# Designing a minibinder against a Ruminococcus WXG100 protein

The target is a WXG100 family type VII secretion target from Ruminococcus. Its site is a largely helical surface of nonpolar, polar and charged side chains. Nothing here has been measured: all structures and effects on binding are computed predictions.

Target sequence: MTKYQLYCNFNLANKKADELDEIANSIKILANIRISDNINQIRANWSGDASNEFIKKLNAFSEKCKREADSISDIANTIRRVAKRTYDTEMKALEISRKRTYK

Starting minibinder, 78 residues: MKSIEDRLELVKSGNHDKPVKFLKASHDEFELPVDAFEKAPAKIKELKKENGGKDSKEIDKEARGIVEEAENALEEVL

Structure prediction before any mutation:
């Protein structure tokens, strides 16, 4: 594999990880903005035990969204670590091979 | 299908395109219940307006019905 191909593979993997981070952020926006705004609107217009039960369920769903977003971000970081390790290892292997060739 | 372990195995195999496509579908699955829940405040506000300032007990009864519909949308995702 050429140095150019290794660099392109590294950049492609990081771009895929960035796409996953965008997805994770979109899910966090659902939880932190859209669900939160819904809770505030419920509290402004409806009070009582039934309202509190509904809000508890919305909070539980919000926490599930945040956990899923964190898992997606962890996958993105795993891709970055694997891509960097692969790039660094293959570049060192190419450098060693060239030195042996030029003896 | 929604297993985190399955998603991690695809990453370990070096196939990055499938995890991205798969997880984009996951965003849509979370958005659908939010769309359903966002309708509840407007329905409750309209209920208060229609009832001419009825007390909170009457609003609470009718709002429970509205809440139940939104919760069913959530359970279909879970």
């Amino acid at each position: 594999m050429t140095k150019y191909q290794l660099y392109c593979n590294f950049n492609l993997a990081n771009k895929k990880a960035d796409e996953l981070d965008e997805i994770a952020n979109s899910i966090k926006i659902l939880a932190n903005i859209r669900i939160s705004d819904n809770i505030n609107q419920i509290r402004a217009n409806w009070s009582g035990d039934a309202s509190n039960e509904f809000i508890k369920k919305l909070n539980a769903f919000s926490e599930k969204c945040k956990r899923e977003a964190d898992s997606i971000s962890d996958i993105a970081n795993t891709i970055r670590r694997v891509a960097k390790r692969t790039y660094d290892t293959e570049m060192k292997a190419l450098e060693i091979s060239r030195k042996r060739t030029y003896k | 299908m929604k297993s985190i372990e399955d998603r991690l195995e695809l990453v370990k195999s070096g196939n990055h395109d499938k995890p991205v496509k798969f997880l984009k579908a996951s965003h849509d699955e979370f958005e659908l219940p939010v769309d359903a829940f966002e309708k509840a405040p407007a329905k409750i506000k309209e209920l208060k307006k229609e009832n001419g300032g009825k007390d909170s007990k009457e609003i609470d009864k009718e709002a429970r019905g509205i809440v139940e519909e939104a919760e069913n949308a959530l359970e279909e995702v879970l």

Each mutant is made from the best design so far, the incumbent, and compared with it. Target residues are marked as such; all others belong to the binder.

## Helices 2 and 3 and the binder's tail

Which way do P19->S in helix 2 and D60->E in helix 3 shift affinity, starting from a design with no reliable placement on the target? Neither way; predicted affinity is about the same. The mutant cannot be placed reliably either, so there are no contacts to interpret, and the starting design stays.

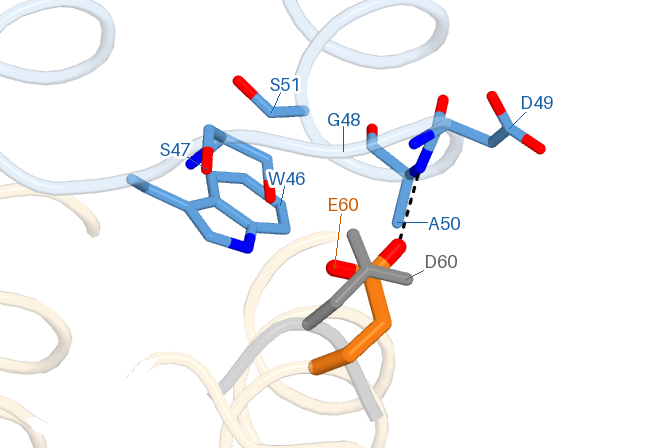
D60->E near target W46, S47 and A50, with the old side chain gray, the new one orange and target residues blue. Dashes in these pictures mark polar contacts in a single prediction; the discussion ignores those that don't recur across predictions.

Would you expect A40->Q in helix 2 and A63->L in helix 3, which enlarge two alanines of unknown contacts, to help engagement? No, predicted engagement seems unaffected. The binder's position remains uncertain, and neither mutation is kept.

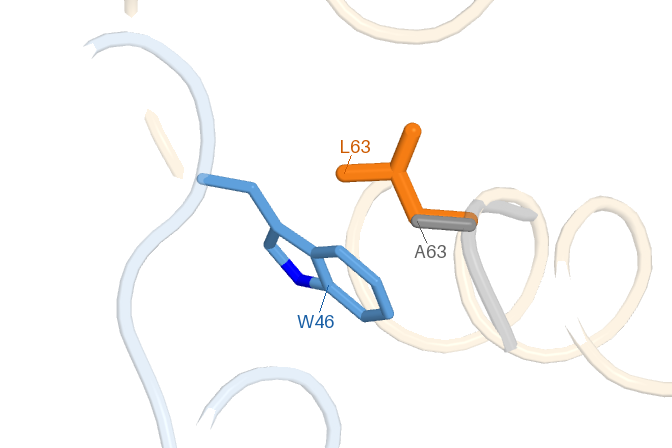
A63->L beside target W46.

Do D17->R in helix 2 and E71->L in helix 3, replacing two acids with no known partners, reduce the binder's hold? No, the modelled hold is much the same. There is still no trustworthy arrangement, so the starting design remains the incumbent.

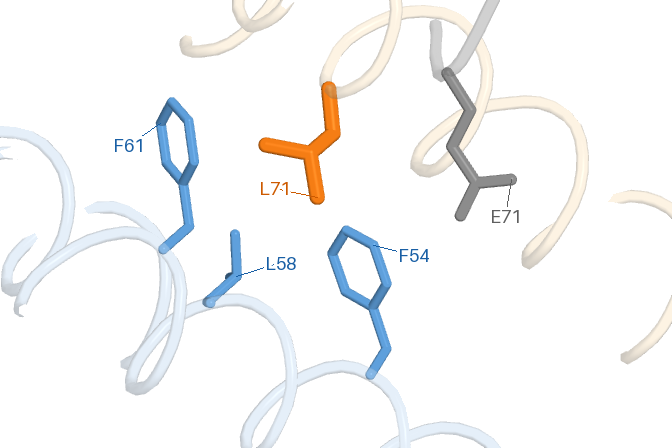
E71->L near target F54, L58 and F61, with the old binder overlaid on the new pose.

In which direction does L78->M, at the binder's last residue and with no contacts yet established, move affinity? Upward; affinity is predicted to rise. The binder now takes a defined position, with M78 against target A60, F61 and K64. Flexible, unbranched methionine may fit this patch better than leucine. This mutant becomes the incumbent.

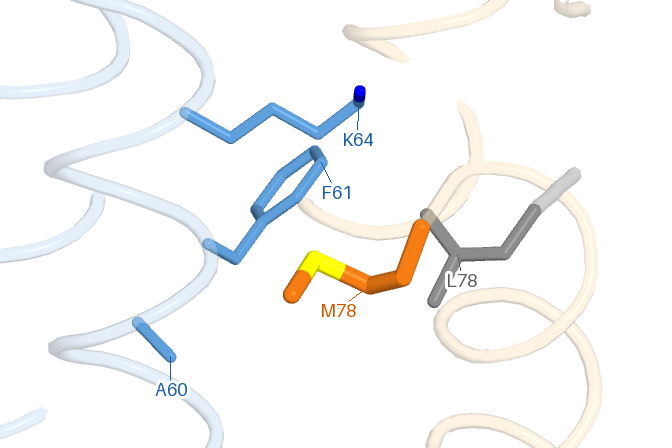
L78->M with target A60, F61 and K64.

## Along helix 2 and its neighbors

In helix 2, D17 forms a salt bridge with target K16, and E38 with target R34. H27 lies against target S26 and I27, hydrogen bonding to the serine. Should D17->N, H27->R and E38->Y help engagement?

No, they are expected to hinder it. The binder loses its defined position, and the incumbent stays. Removing two acids and adding an arginine may suit this basic stretch poorly, though the effects cannot be separated.

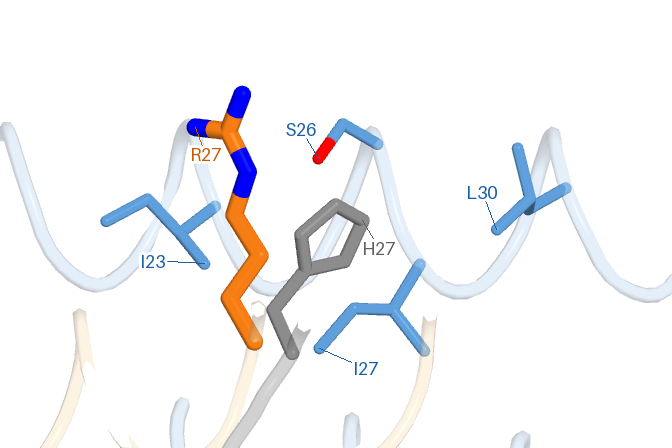
H27->R among target I23, S26, I27 and L30.

L8 in helix 1 has no consistent partner, while D17 and E38 pair with target K16 and R34. Do L8->V, D17->T and E38->V loosen the hold? Yes, the predicted hold is reduced. No reliable placement survives, and the mutant is dropped. Losing the same two salt bridges is a plausible cause, but V8 may also contribute.

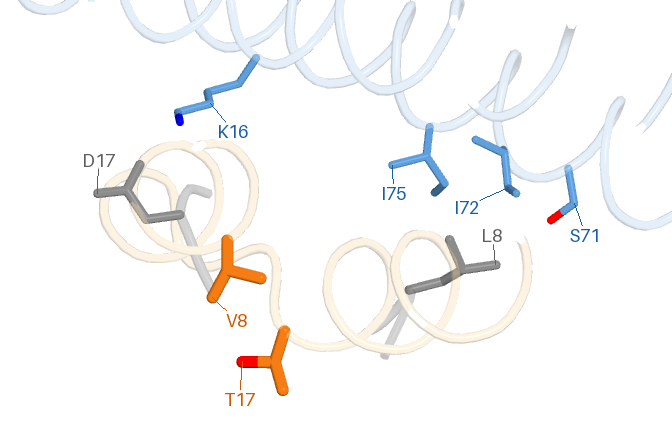
L8->V and D17->T near target K16, S71, I72 and I75, with the mutant overlaid on the earlier design's pose.

F37 in helix 2 rests on target F54 and L58 and makes a backbone hydrogen bond to target N38. Which way does F37->Y shift affinity? Downward; computed affinity drops. The binder's position becomes uncertain, and F37 stays. Tyrosine adds only a hydroxyl, which may be crowded or lack a hydrogen bond partner in this nonpolar patch.

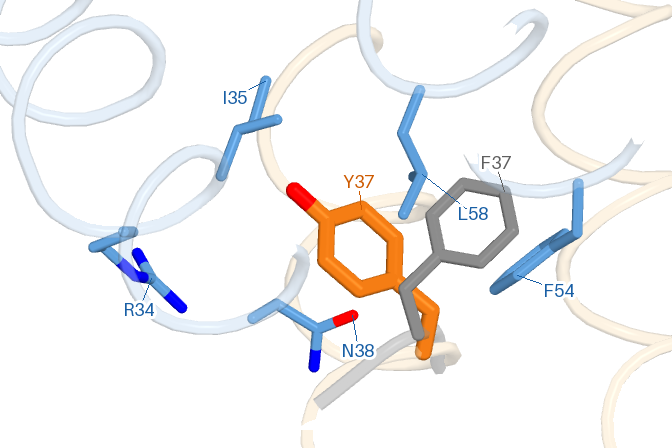
F37->Y with target N38, F54 and L58.

H16 in helix 2 touches target A13, K16 and I79. Would you expect H16->M to help engagement? No, modelled engagement seems unaffected. M16 retains target K16 and I79 but reaches nothing new, which may explain the tie. The incumbent stands.

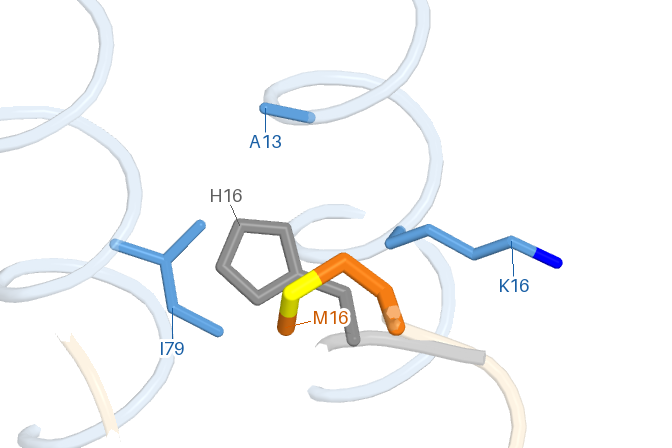
H16->M beside target A13, K16 and I79.

Further along helix 2, E38 pairs with target R34, and A40 grazes target I42. Do E38->N and A40->F weaken the hold? No, the predicted hold is about the same. N38 hydrogen bonds to target R34, F40 meets target I42, W46 and F54, and contacts shift elsewhere along the helix. Added packing may offset the lost salt bridge. Neither mutation is kept.

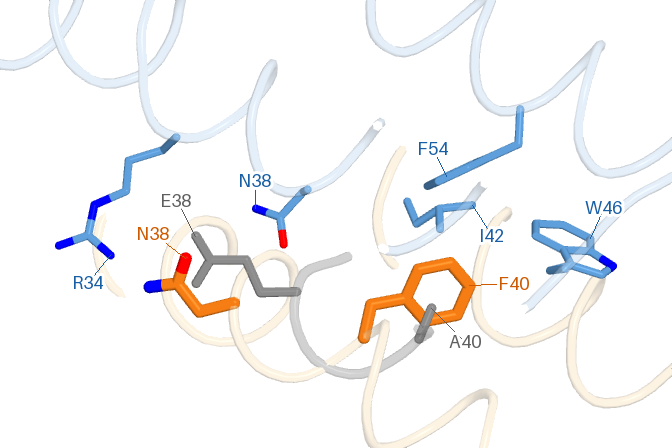
A40->F and E38->N with target R34, I42, W46 and F54.

K45 in helix 2 leans on target N45, and V77 in helix 3 on target F61. Where do K45->E and V77->A send affinity? Downward, by prediction. The mutant cannot be placed with confidence and is set aside. Alanine may cover the aromatic ring less well, though the charge reversal could matter too.

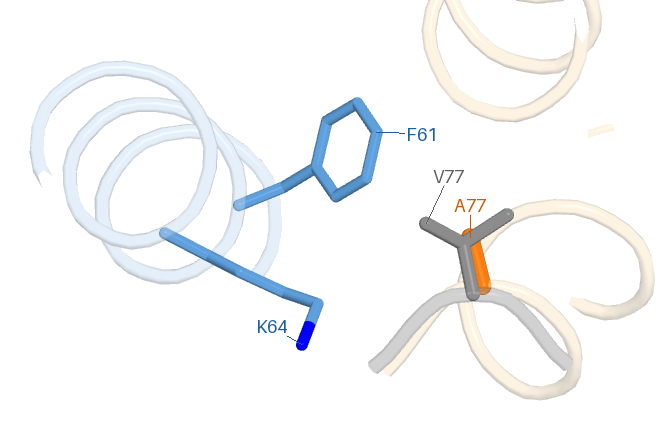
V77->A near target F61 and K64.

## Around target R34 and F61

D35 in helix 2 forms a salt bridge with target R34, while F37 contacts target N38, F54 and L58. Would you expect D35->N and F37->I to help engagement?

Yes, they are predicted to help greatly, and both join the incumbent. N35 hydrogen bonds to target R34, and I37 sits against target N38 and L58. Elsewhere, D55 gains a hydrogen bond to target S47, and A70 reaches target F54. Smaller isoleucine may let helix 3 settle closer, consistent with the poor showing of bulky tyrosine, but neither mutation is tested alone.

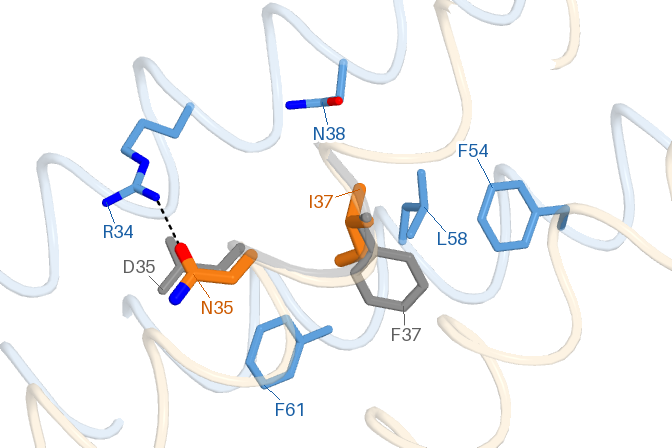
F37->I and D35->N with target R34, N38, F54 and L58.

In helix 2, F30 nestles among target I27, F61, K64, C65 and E68, while E31 touches target L30 and pairs with target R34. A63 in helix 3 meets target W46. Do F30->M, E31->L and A63->D reduce the hold?

Yes, the modelled hold is far weaker. The mutant has no dependable position and is discarded. Losing a well-surrounded ring, removing a salt bridge and putting a charge against tryptophan could each contribute.

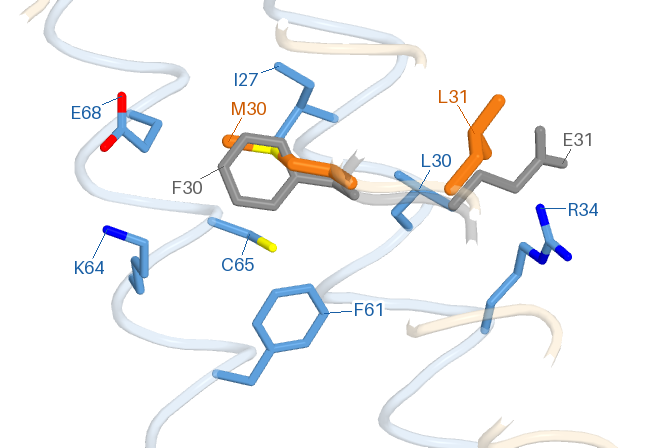
F30->M and E31->L among target I27, L30, R34, F61 and C65.

E38 pairs with target R34 and touches target N38, while M78 covers target A60, F61 and K64. Which way do E38->D and M78->Y move affinity? Downward; affinity is expected to fall. D38 keeps the salt bridge and hydrogen bonds to target N38, but Y78 only brushes target K64. Lost packing at the tail seems the likelier cause, though it is not isolated. The incumbent stays.

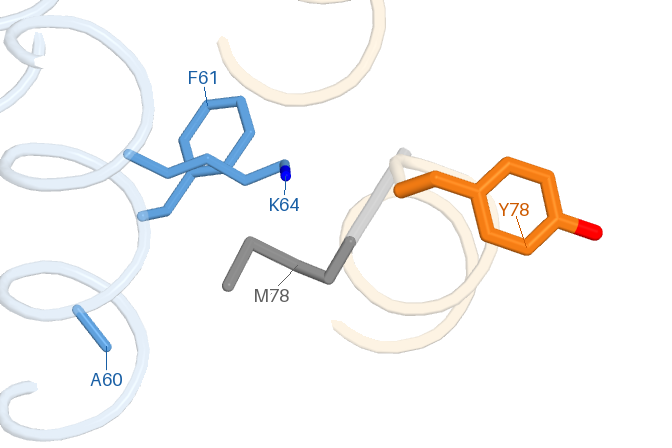
M78->Y with target A60, F61 and K64.

## Helix 1 and the rest of the binding face

R7 in helix 1 grazes target I75, H16 now lacks a steady partner, and I37's neighbor on the target, F61, is also where L74 of helix 3 rests. Should R7->A, H16->M and L74->I help engagement?

Yes, predicted engagement improves, and all three are carried forward. A7 and I74 keep their predecessors' contacts, while M16 reaches target I79, V82 and A83. Among other shifts, V11 gains target T78. Methionine plausibly suits this nonpolar patch, but H16->M alone made little difference earlier, so any benefit may depend on the other changes.

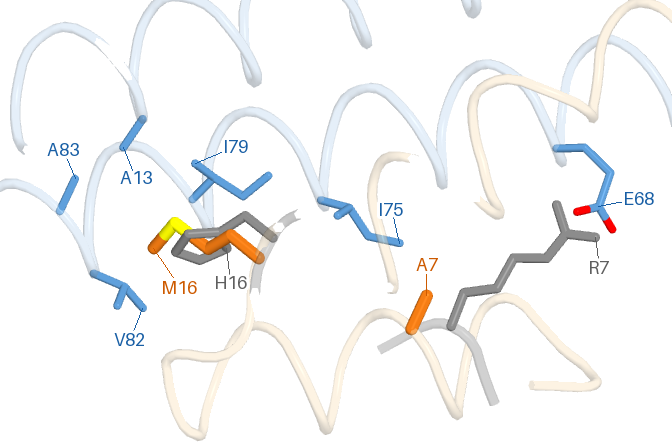
H16->M and R7->A with target I75, I79, V82 and A83.

The binder's S26, in helix 2, just skims target I27 and I72. Does S26->R reduce the hold? No, the computed hold is essentially unaffected. R26 forms a salt bridge with target E68 and lies against target I72. An exposed ion pair may barely repay the cost of shedding water and ordering arginine. Serine stays.

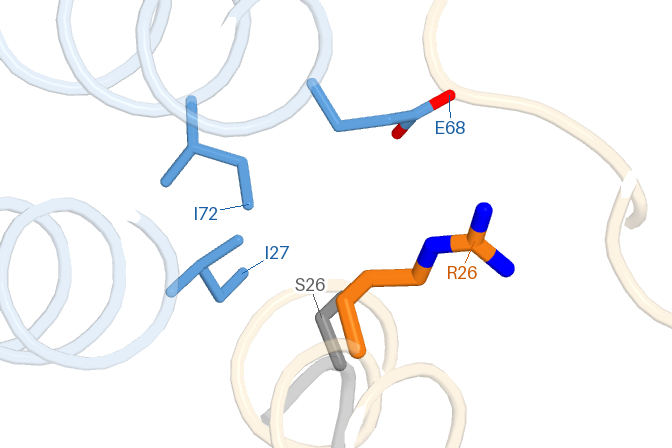
S26->R near target I27, E68 and I72.

L23 in helix 2 touches target L20 and I75, and V77 touches target F61. In which direction do L23->V and V77->A shift affinity? Downward; predicted affinity drops. V23 meets target L20, I23 and I72, A77 still reaches target F61, and contacts rearrange around H27 and E31. Shorter side chains may fill the interface less snugly. The mutant is rejected.

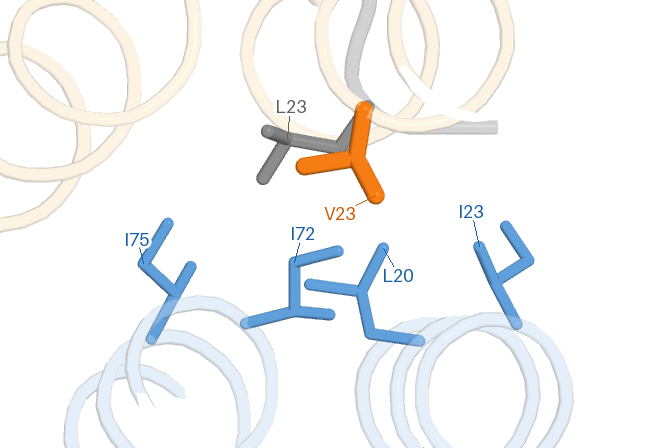
L23->V among target L20, I23, I72 and I75.

I4 in helix 1 rests on target E68 and S71. Would you expect I4->L to help engagement? No, it seems unaffected in the prediction. L4 touches the same residues, suggesting that either shape serves here. The incumbent keeps isoleucine.

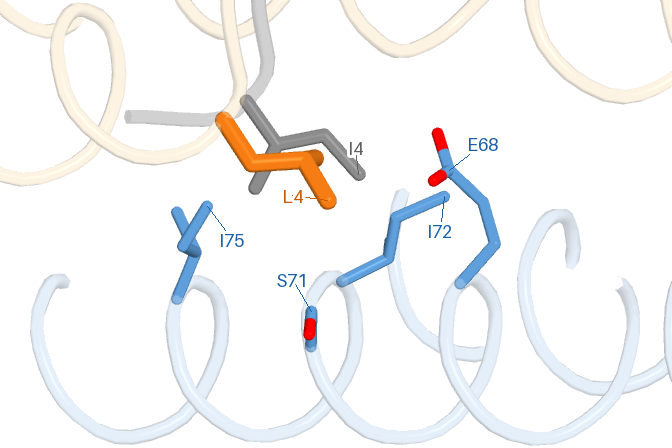
I4->L beside target E68 and S71.

A42 in helix 2 makes no lasting contact with the target. Does A42->K loosen the hold? No, the predicted hold is about the same. Although some contacts shift elsewhere, K42 also finds no steady partner, which probably explains the indifference. The mutation is not kept.

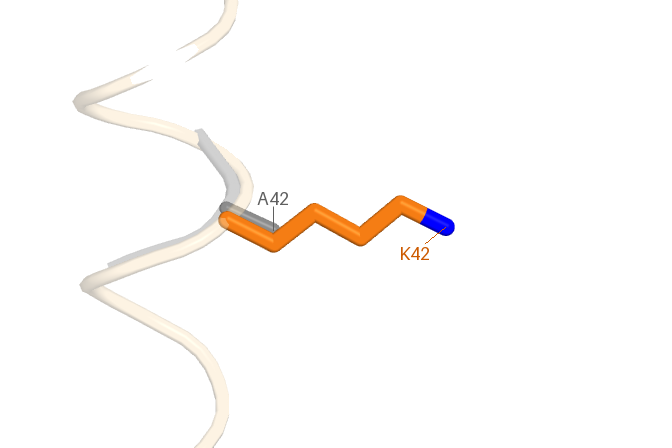
A42->K, with no target residue near enough to draw.

## The interface as a whole

The best design carries R7->A, H16->M, D35->N, F37->I, L74->I and L78->M. It is predicted to bind far better than the start, with a confidently modelled interface.

Final sequence: MKSIEDALELVKSGNMDKPVKFLKASHDEFELPVNAIEKAPAKIKELKKENGGKDSKEIDKEARGIVEEAENAIEEVM

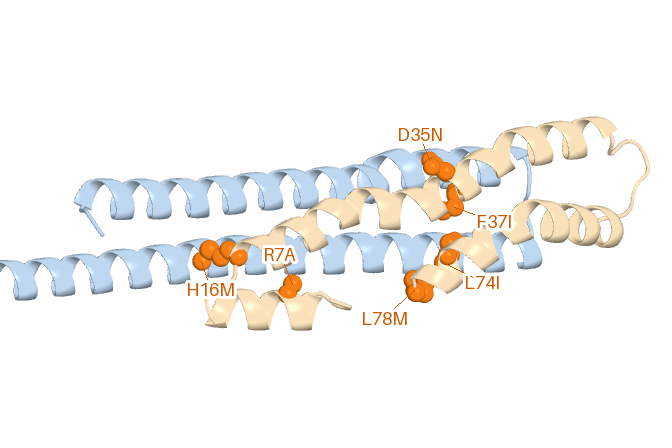
The final complex, with the target pale blue, the binder pale orange and side chains that differ from the start as orange spheres.

The predictions favor a long nonpolar face. At one end, L8, V11, M16 and L23 cover the target's surface from I75 to A83. In the middle, aromatic F30 and compact, branched V34 and I37 meet target L30, I35, L58 and F61. Helix 3 lays A63, V67 and A70 over target W46 and F54, while I74, V77 and flexible M78 gather around target F61. Only L78->M shows a predicted gain in isolation.

They also favor polar partners along that face: acidic D17 for target K16, and acidic E31 and E38 with hydrogen-bonding N35 for target R34.

They disfavor tyrosine at binder position 37. With less certainty, because these mutations come in groups, they also argue against removing both acids at 17 and 38, shrinking L23 or V77, replacing F30 and E31, putting a charge at 63, or placing tyrosine at 78.